# Reshaping a Helical Minibinder for a DUF427 Domain-Containing Protein

The target is a DUF427 domain-containing protein.

Target sequence: MATGPAVCEPWRMATARWNGEVIAKSDDTVIVEGNHYFPIESVSPQYLRPSDTTTFCPWKGTANYYTLHVEGEDNSDAVWYYAEPKQEAAQIKGRVAFWKGVEVTD

Starting binder, the first template: QPAGEPVSEDEAYELLQEIFELFQEIFRLLRKGKGQKKKIRKKIKKILKKLVRIFNGLSNVDKKEYKLFMALAEGYKKRAEEILEMLEQ

Predicted starting complex, target first:
Amino acid sequence: MATGPAVCEPWRMATARWNGEVIAKSDDTVIVEGNHYFPIESVSPQYLRPSDTTTFCPWKGTANYYTLHVEGEDNSDAVWYYAEPKQEAAQIKGRVAFWKGVEVTD
Amino acid sequence: QPAGEPVSEDEAYELLQEIFELFQEIFRLLRKGKGQKKKIRKKIKKILKKLVRIFNGLSNVDKKEYKLFMALAEGYKKRAEEILEMLEQ
């Protein structure tokens, strides 16, 4: 029996995992250039360490980075975000993305 | 009240972690639907109080730690304000 139409399909959850831990999980990611951008409040701060690294993207603006710290191990610059993205990329403000061996699945 | 005591790096992480957990509780309540607004507002009040502690106390941390804590706290403040605005609609 169909139990009603509230949710007929499973929610799609994106999950970021590194070094045996789930570091972010959200059903509210934005995909830009194939990368999931997770809301910052979906990442536990315990995993984040500062980084001075910045890079520049002509259409998104300046990327800032965090180092991941998980189970006593560091993954330098494995998290990036745009604190003040250009207008064309406004949708990624307040979000983070992962690379360098972080496994992102949906 | 006197100027807030400095927030150590450990205390900043603890406050930010508590805020993160409050957001997880808020999102669980939002999924439940109507009837949760009062509970959600109460949790946001707790978040904002912790953010005030962070904003007022970050005078004694290293520059890199300051950048991290401020970026997280500012992002959390924006999210808390967005949720409050949503609840008013």

Every structure and binding effect described here is computed, not measured.

## Tyrosine 13 to leucine

Tyr13 sits on the binder's helix 1, where its side chain hydrogen-bonds to the backbone of the target's Leu48. This variant puts leucine there.

Tyrosine 13 to leucine — predicted call: worse. The template stays as it was. Leu13 only grazes the target's Pro45, and although binder Arg31 gains a salt bridge with target Asp27, binder Lys67 loses its hydrogen bond to target Asn64. A likely reason is that leucine's side chain is nonpolar and cannot replace tyrosine's hydrogen bond.

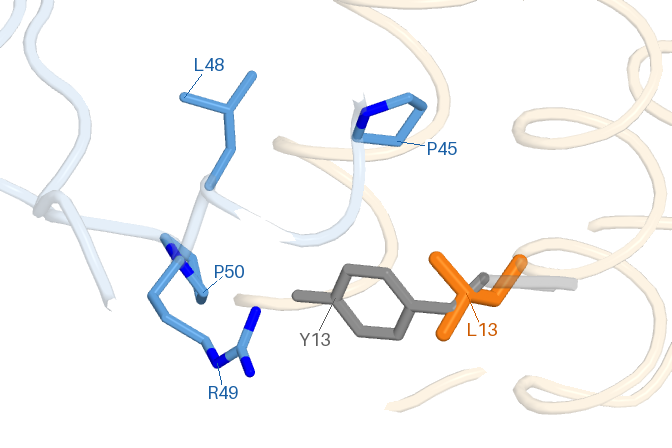
Tyrosine 13 to leucine on the binder, with the old side chain in gray, the new one in orange and target residues Pro45, Leu48, Arg49 and Pro50 in blue. These views use one predicted model apiece and draw its polar contacts as dashes; the text counts only contacts that most of the models share.

## Glutamine 17 to tyrosine, with serine 59 to lysine

Gln17, also on helix 1, hydrogen-bonds to the target's Ser44. Ser59 lies in a binder loop with no steady target contact. This variant swaps both.

In silico, the double variant's affinity is on par with the template's, so neither swap is carried forward. Tyr17 gives up the hydrogen bond and rests against the target's Pro45 and Gln46, Lys59 still touches nothing steadily, and binder Arg31 gains a salt bridge with target Asp27. Perhaps the aromatic contact simply offsets the lost polar one, but the pair cannot be separated here.

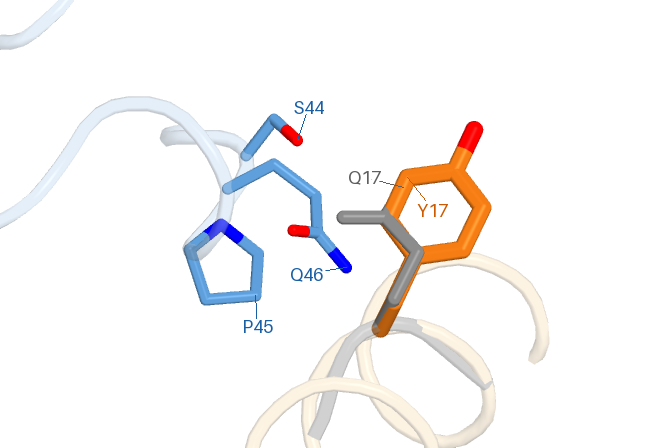
Glutamine 17 to tyrosine on the binder, beside target residues Ser44, Pro45 and Gln46.

## Tyrosine 13 to phenylalanine, with phenylalanine 20 to methionine

Tyr13 again starts with its hydrogen bond to the backbone of target Leu48. Phe20, further along helix 1, lies against a run of target residues: Glu41, Ser42, Val43, Ser44 and Pro45. Here Tyr13 loses only its hydroxyl, while Phe20 loses its ring.

If the binder undergoes both swaps, its complex with the target is predicted to form far less readily. The template is kept. The model does not place either new side chain reliably, so there are no contacts from which to explain the drop or divide the blame.

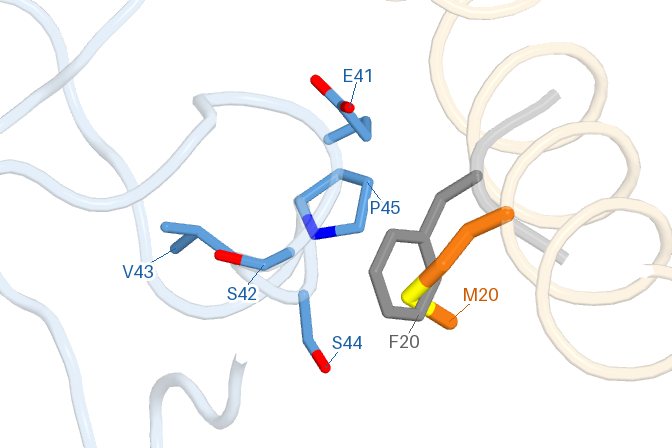
Phenylalanine 20 to methionine on the binder, facing target residues Glu41, Ser42, Val43, Ser44 and Pro45.

## Phenylalanine 20 to leucine, with alanine 71 to serine

Phe20 covers the same target stretch, Glu41 to Pro45. Ala71, on the binder's helix 3, makes slight contact with target Tyr66 and Tyr81.

As a result of these two swaps, predicted affinity decreases sharply, and the template does not change. Leu20 reaches only target Glu41. Ser71 does gain a hydrogen bond to target Tyr66 and sits against Tyr81, but binder Tyr13 and Gln24 lose their hydrogen bonds to the target backbone at Leu48 and Glu41. Leucine is smaller than phenylalanine and has no ring, which may explain the lost coverage, though the serine could also contribute.

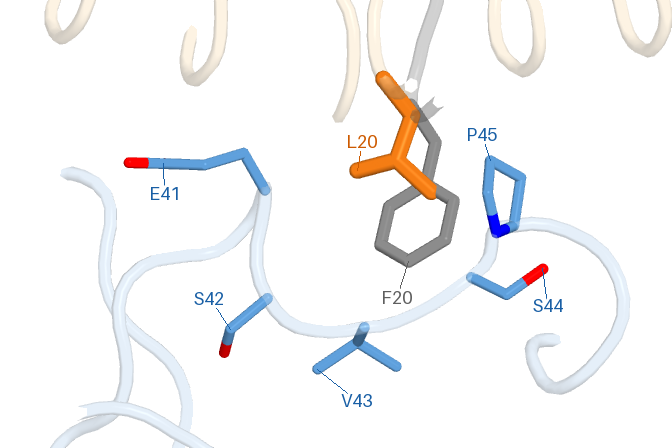
Phenylalanine 20 to leucine on the binder, facing target residues Glu41, Ser42, Val43, Ser44 and Pro45.

## Phenylalanine 20 to glutamine

This variant changes Phe20 alone, replacing the ring that spans target Glu41 to Pro45 with a polar side chain.

Phenylalanine 20 to glutamine — predicted call: worse. The template keeps its phenylalanine. Gln20 hydrogen-bonds to the backbone of target Glu41 and still touches Glu41, Val43, Ser44 and Pro45, but not Ser42. Binder Lys67 also loses its hydrogen bond to target Asn64. The polar side chain is probably a poorer partner for the nonpolar parts of this surface, even with a new hydrogen bond.

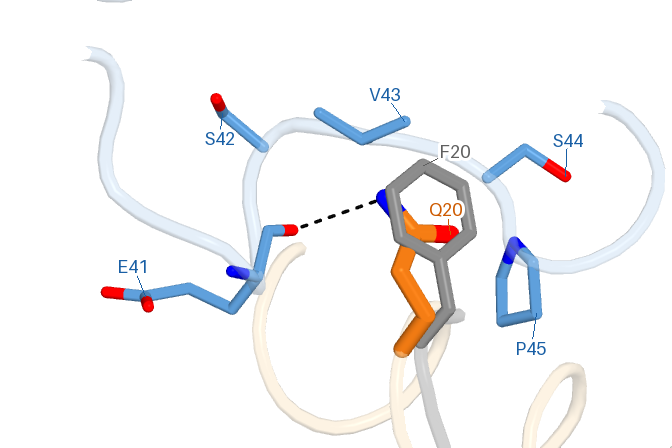
Phenylalanine 20 to glutamine on the binder, facing target residues Glu41, Ser42, Val43, Ser44 and Pro45.

## Phenylalanine 27 to arginine

Phe27 is on helix 1, with its ring against the target's Glu41. The swap brings in a long, positively charged side chain.

In silico, this variant's affinity improves over the template's, and Arg27 is carried forward. Arg27 forms a salt bridge with target Asp27 and a hydrogen bond to the backbone of target Lys25. The likely gain is charge pairing: a positive side chain suits an acidic patch better than a nonpolar ring does.

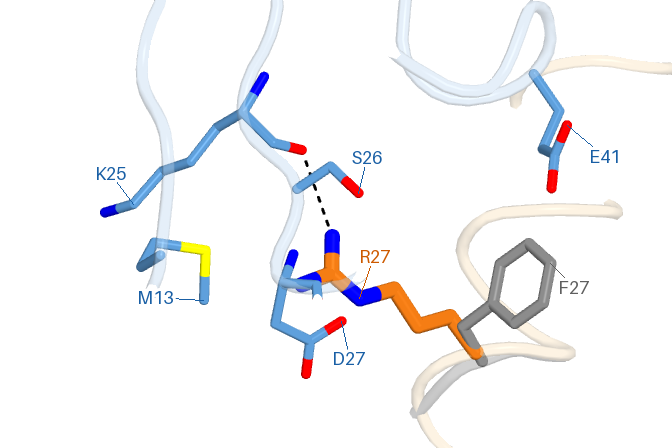
Phenylalanine 27 to arginine on the binder, near target residues Met13, Lys25, Ser26, Asp27 and Glu41.

## Valine 52 to alanine

Val52 is on the binder's helix 2 and has no steady contact with the target. Alanine trims it.

If the binder undergoes this swap, its complex with the target is predicted to form about as readily. The template keeps valine. Ala52 has no steady target contact either, which fits a small change made away from the interface.

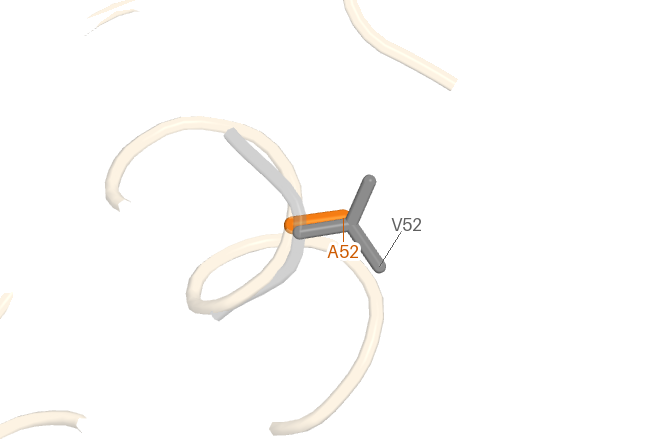
Valine 52 to alanine on the binder, with no target residue close enough to be drawn.

## Phenylalanine 23 to lysine, with glycine 75 to methionine

Phe23, on helix 1, leans on target Glu41. Gly75, on helix 3, only just meets target Ile40. One swap adds charge, the other bulk.

As a result of the two swaps, predicted affinity decreases, and neither is kept. Lys23 still contacts target Glu41, and Met75 reaches Ile40 and Glu41. Binder Gln17 also gains contacts with target Gln46. Elsewhere, binder Phe20 loses Glu41, Gln24 loses its backbone hydrogen bond there, and Tyr76 loses Ile40. The new side chains may disturb these neighbors, but which one is responsible remains open.

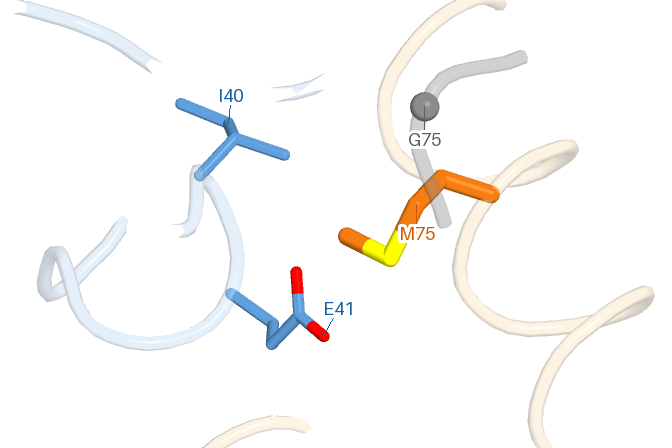
Glycine 75 to methionine on the binder, near target residues Ile40 and Glu41.

## Glutamine 17 to tyrosine

This swap returns by itself, now on the template carrying Arg27. Gln17 still hydrogen-bonds to target Ser44.

Glutamine 17 to tyrosine — predicted call: better. Tyr17 joins the template. It rests on target Pro45 and Gln46, and binder Arg79 gains contact with target Pro39, while Tyr13 loses its hydrogen bond to the Leu48 backbone. An aromatic ring is a plausible match for proline. The earlier neutral result came with Lys59 and without Arg27, so either difference could matter.

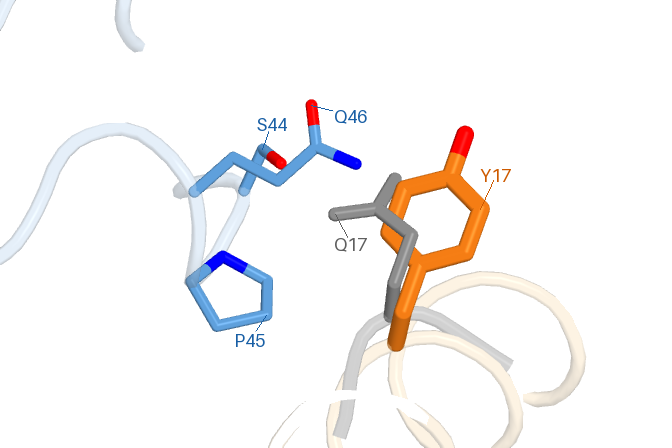
Glutamine 17 to tyrosine on the binder carrying arginine 27, beside target residues Ser44, Pro45 and Gln46.

## Glutamine 24 to phenylalanine, with tyrosine 76 to arginine

Gln24, on helix 1, hydrogen-bonds to the backbone of target Glu41. Tyr76, on helix 3, lies against target Ile40 and Glu41.

In silico, the double variant's affinity declines heavily relative to the template's, which stays in place. Phe24 finds no steady target contact. Arg76 keeps Ile40 and Glu41 and adds hydrogen bonds to the backbone of Ile40 and Val43, yet binder Arg79 loses its salt bridge with target Asp28. Phenylalanine cannot make glutamine's side-chain hydrogen bond, a probable part of the cost, but the share owed to Arg76 is unknown.

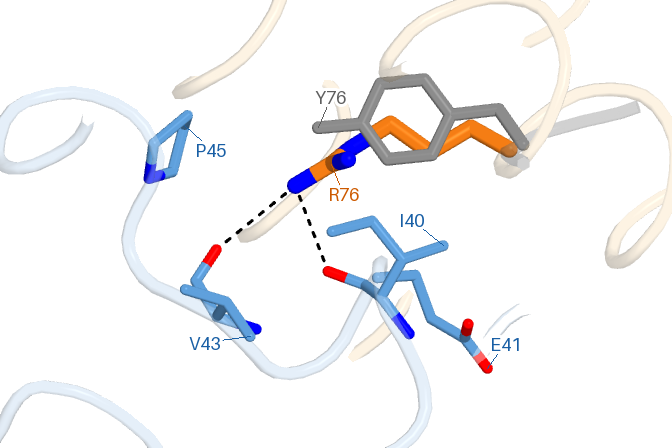
Tyrosine 76 to arginine on the binder, near target residues Ile40, Glu41, Val43 and Pro45.

## Glutamine 24 to asparagine

Here Gln24 changes alone, to a side chain with the same amide group but one carbon shorter.

If the binder undergoes this swap, its complex with the target is predicted to form less readily. Glutamine stays in the template. Asn24 has no steady target contact, so the hydrogen bond to the Glu41 backbone is gone, even as binder Tyr13 regains its own to Leu48. The shorter side chain probably falls short.

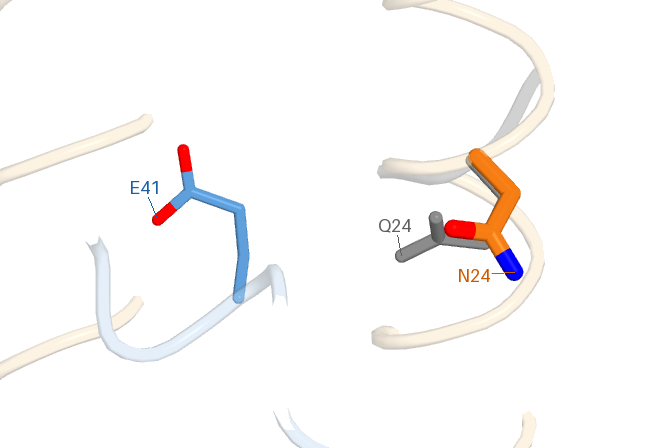
Glutamine 24 to asparagine on the binder, near target residue Glu41.

## Tyrosine 76 to serine

This variant isolates position 76, replacing the ring against target Ile40 and Glu41 with a small polar side chain.

As a result of this swap, predicted affinity decreases by a large margin, and the template keeps Tyr76. Ser76 has no steady target contact. Binder Tyr13 gains contacts with target Pro45, Gln46 and the Leu48 backbone, but Phe20 loses Val43 and Ser44. Serine is likely too small to fill tyrosine's place.

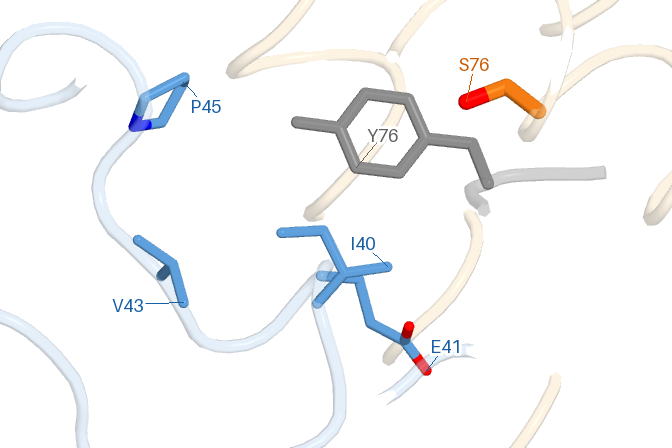
Tyrosine 76 to serine on the binder, near target residues Ile40, Glu41, Val43 and Pro45.

## Glycine 75 to serine

Gly75 grazes target Ile40 and Gly94. Serine adds a small polar side chain.

Glycine 75 to serine — predicted call: no real difference. The template keeps glycine. Ser75 sits more firmly against target Ile40, but that modest contact appears to add little.

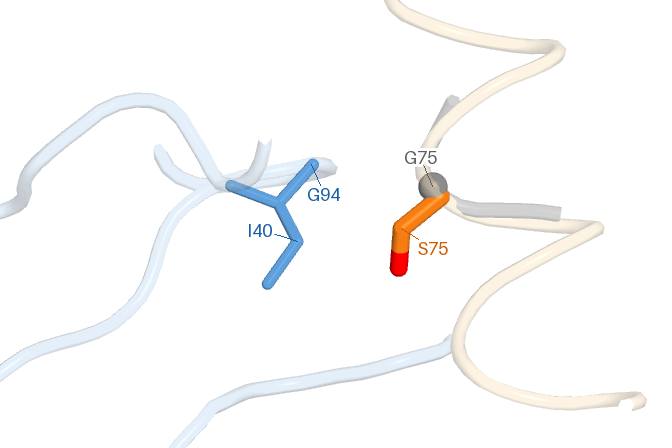
Glycine 75 to serine on the binder, near target residues Ile40 and Gly94.

## Glutamate 65 to leucine, with tyrosine 76 to alanine

Glu65, on helix 3, touches target Pro50. Tyr76 holds its place against target Ile40 and Glu41.

In silico, the double variant's affinity falls far below the template's, and both swaps are dropped. Leu65 still touches Pro50, whereas Ala76 has no steady contact. Binder Phe20 and Gln24 also lose their contacts with target Glu41. The missing ring at 76 is the likelier cause, given the serine result, though Leu65 is not cleared.

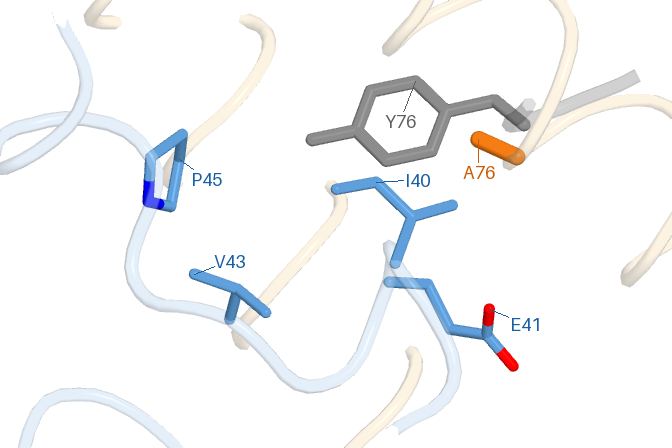
Tyrosine 76 to alanine on the binder, near target residues Ile40, Glu41, Val43 and Pro45.

## Tyrosine 17 to alanine

Tyr17 rests on target Pro45 and Gln46. Alanine removes nearly all of that side chain.

If the binder undergoes this swap, its complex with the target is predicted to form less readily. Tyr17 remains. Ala17 scarcely meets Pro45, and binder Arg79 loses target Pro39, while Tyr13 regains its hydrogen bond to the Leu48 backbone. Alanine probably offers too little surface here.

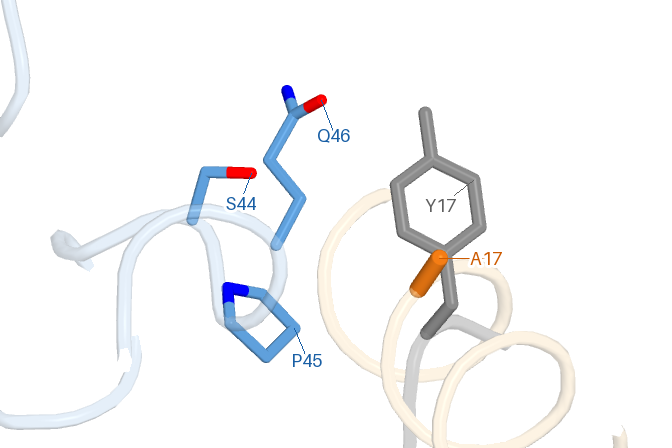
Tyrosine 17 to alanine on the binder, beside target residues Ser44, Pro45 and Gln46.

## Lysine 64 to histidine, with lysine 78 to serine

Both lysines are on helix 3. Lys64 touches target Pro50 and Asp52 and forms a salt bridge with Asp52. Lys78 lies against the target's Lys93.

As a result of this pair, predicted affinity increases, and both swaps enter the template. His64 keeps Pro50 but loses Asp52, Ser78 still touches Lys93, and binder Tyr17 loses its firm contact with target Pro45. Removing the like charge facing Lys93 may help, but the two swaps are never tested apart.

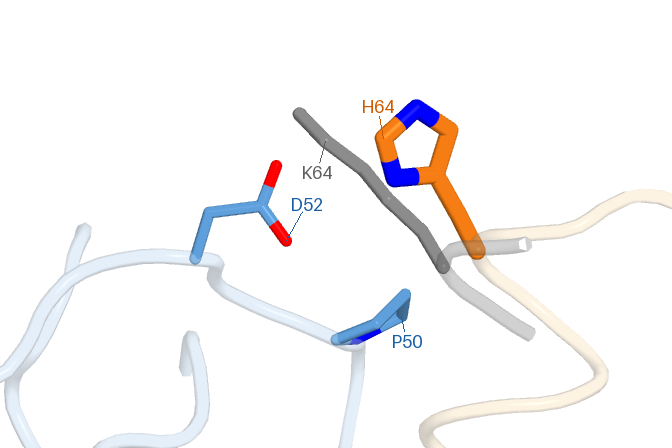
Lysine 64 to histidine on the binder, near target residues Pro50 and Asp52.

## Tyrosine 76 to glycine, with serine 78 to threonine

Tyr76 still contacts target Ile40 and Glu41, and the newly placed Ser78 touches target Lys93.

Tyrosine 76 to glycine with serine 78 to threonine — predicted call: much worse. The template is unchanged. Neither new residue keeps a steady contact, and binder Gln24 and Lys67 lose hydrogen bonds to the target backbone at Glu41 and Ser51. Glycine has no side chain to replace the ring, a likely problem, but threonine's part is unresolved.

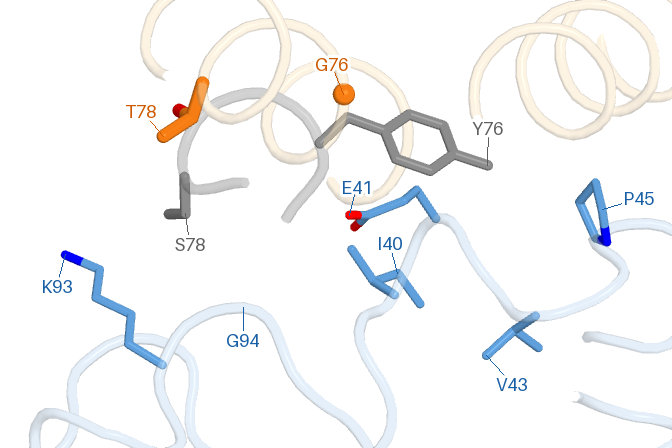
Tyrosine 76 to glycine and serine 78 to threonine on the binder, near target residues Ile40, Glu41, Val43, Pro45, Lys93 and Gly94.

## Phenylalanine 23 to isoleucine, with leucine 68 to alanine

Phe23 leans on target Glu41. Leu68, on helix 3, nestles among target Leu48, Arg49, Pro50 and Tyr66.

In silico, the double variant's affinity declines severely relative to the template's, which is retained. Ile23 still touches Glu41. Ala68 keeps Pro50 and Tyr66, and its backbone hydrogen-bonds to Tyr66, but it loses Leu48 and Arg49. Binder Arg27 also loses its salt bridge with target Asp27. Alanine's smaller nonpolar surface is a plausible cause, with isoleucine's effect unseparated.

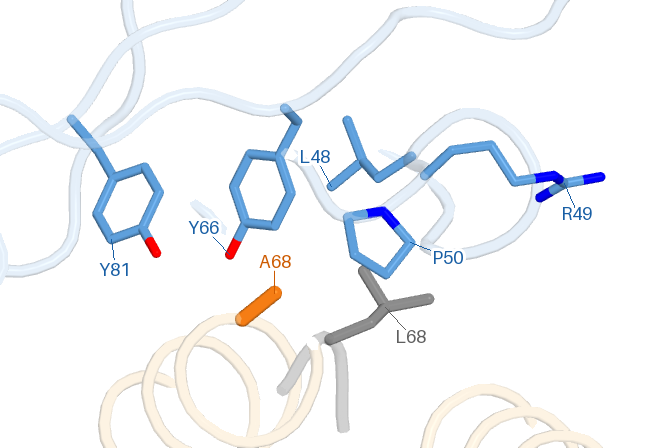
Leucine 68 to alanine on the binder, near target residues Leu48, Arg49, Pro50, Tyr66 and Tyr81.

## Tyrosine 17 to asparagine, with alanine 71 to tryptophan

In the current template, Tyr17 only skims target Ser44 and Pro45, and Ala71 sits against target Tyr66. One swap removes a ring, the other adds a large one.

If the binder undergoes both swaps, its complex with the target is predicted to form far less readily. Neither is adopted. Asn17 makes only slight contact, while Trp71 spreads over target Ile40, Tyr66, Tyr81, Ala83, Gly94 and Val96. Binder Arg79 loses Pro39 and Gly94. Tryptophan's bulk may disturb its surroundings, but its many new contacts do not themselves explain the loss.

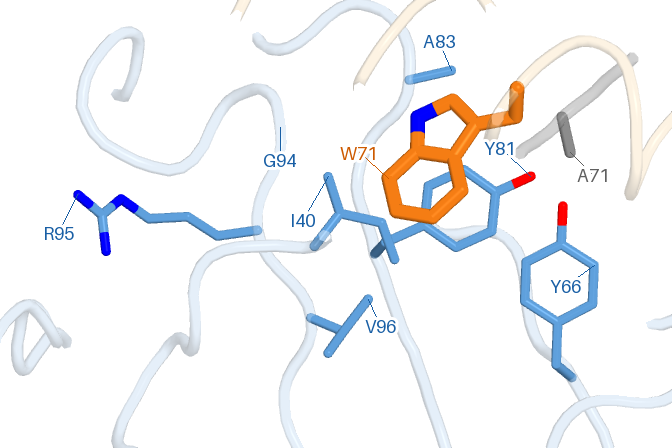
Alanine 71 to tryptophan on the binder, near target residues Ile40, Tyr66, Tyr81, Ala83, Gly94, Arg95 and Val96.

## The final design

The best design overall carries Tyr17, Arg27, His64 and Ser78, and is predicted to bind far better than the starting binder.

Final binder: QPAGEPVSEDEAYELLYEIFELFQEIRRLLRKGKGQKKKIRKKIKKILKKLVRIFNGLSNVDKHEYKLFMALAEGYKSRAEEILEMLEQ

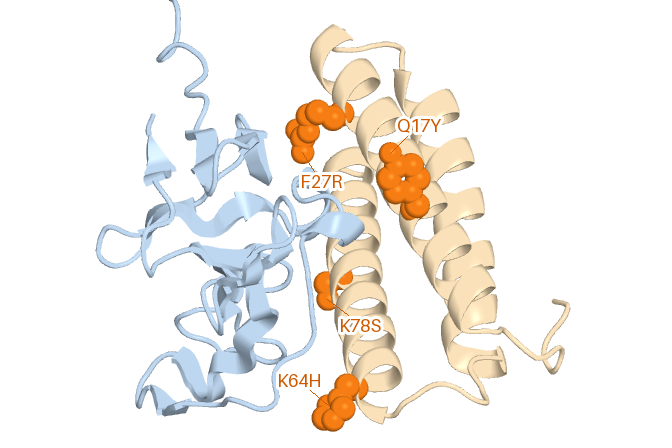
The whole final complex, with the target in pale blue, the binder in pale orange and the side chains that differ from the start as orange spheres.

## What this target wants from a binder

The predictions favor aromatic side chains at two binder positions. Phe20 covers target Glu41, Val43, Ser44 and Pro45, and glutamine alone is worse there; leucine and methionine also lose, though each came with another swap. Tyr76 meets Ile40 and Glu41. Serine alone is far worse, and arginine, alanine and glycine all fail in pairs.

Position 24 favors glutamine, long enough to hydrogen-bond to the Glu41 backbone. Position 17 favors tyrosine over glutamine once Arg27 is present, and over alanine, even though its contact in the final model is slight.

Positive charge suits the target's acidic patch. Arg27 pairs with Asp27 and Asp28, Arg31 with Asp27, and Arg79 with Asp28 and Glu41, though only position 27 was tested. Near target Lys93, swapping lysine 78 for serine accompanies a gain, but histidine 64 arrived with it.

Leu68 appears to want a nonpolar side chain larger than alanine, and Ala71 may be best left alone, but both hints come from paired swaps. Valine 52 to alanine and glycine 75 to serine change little.

What to avoid is shrinking the rings at 20 and 76, shortening Gln24, or judging a swap by its contacts alone. Tyr13 shows why: leucine there is worse in the starting binder, yet tyrosine's hydrogen bond to Leu48 is absent from the final model and returns in several weaker variants.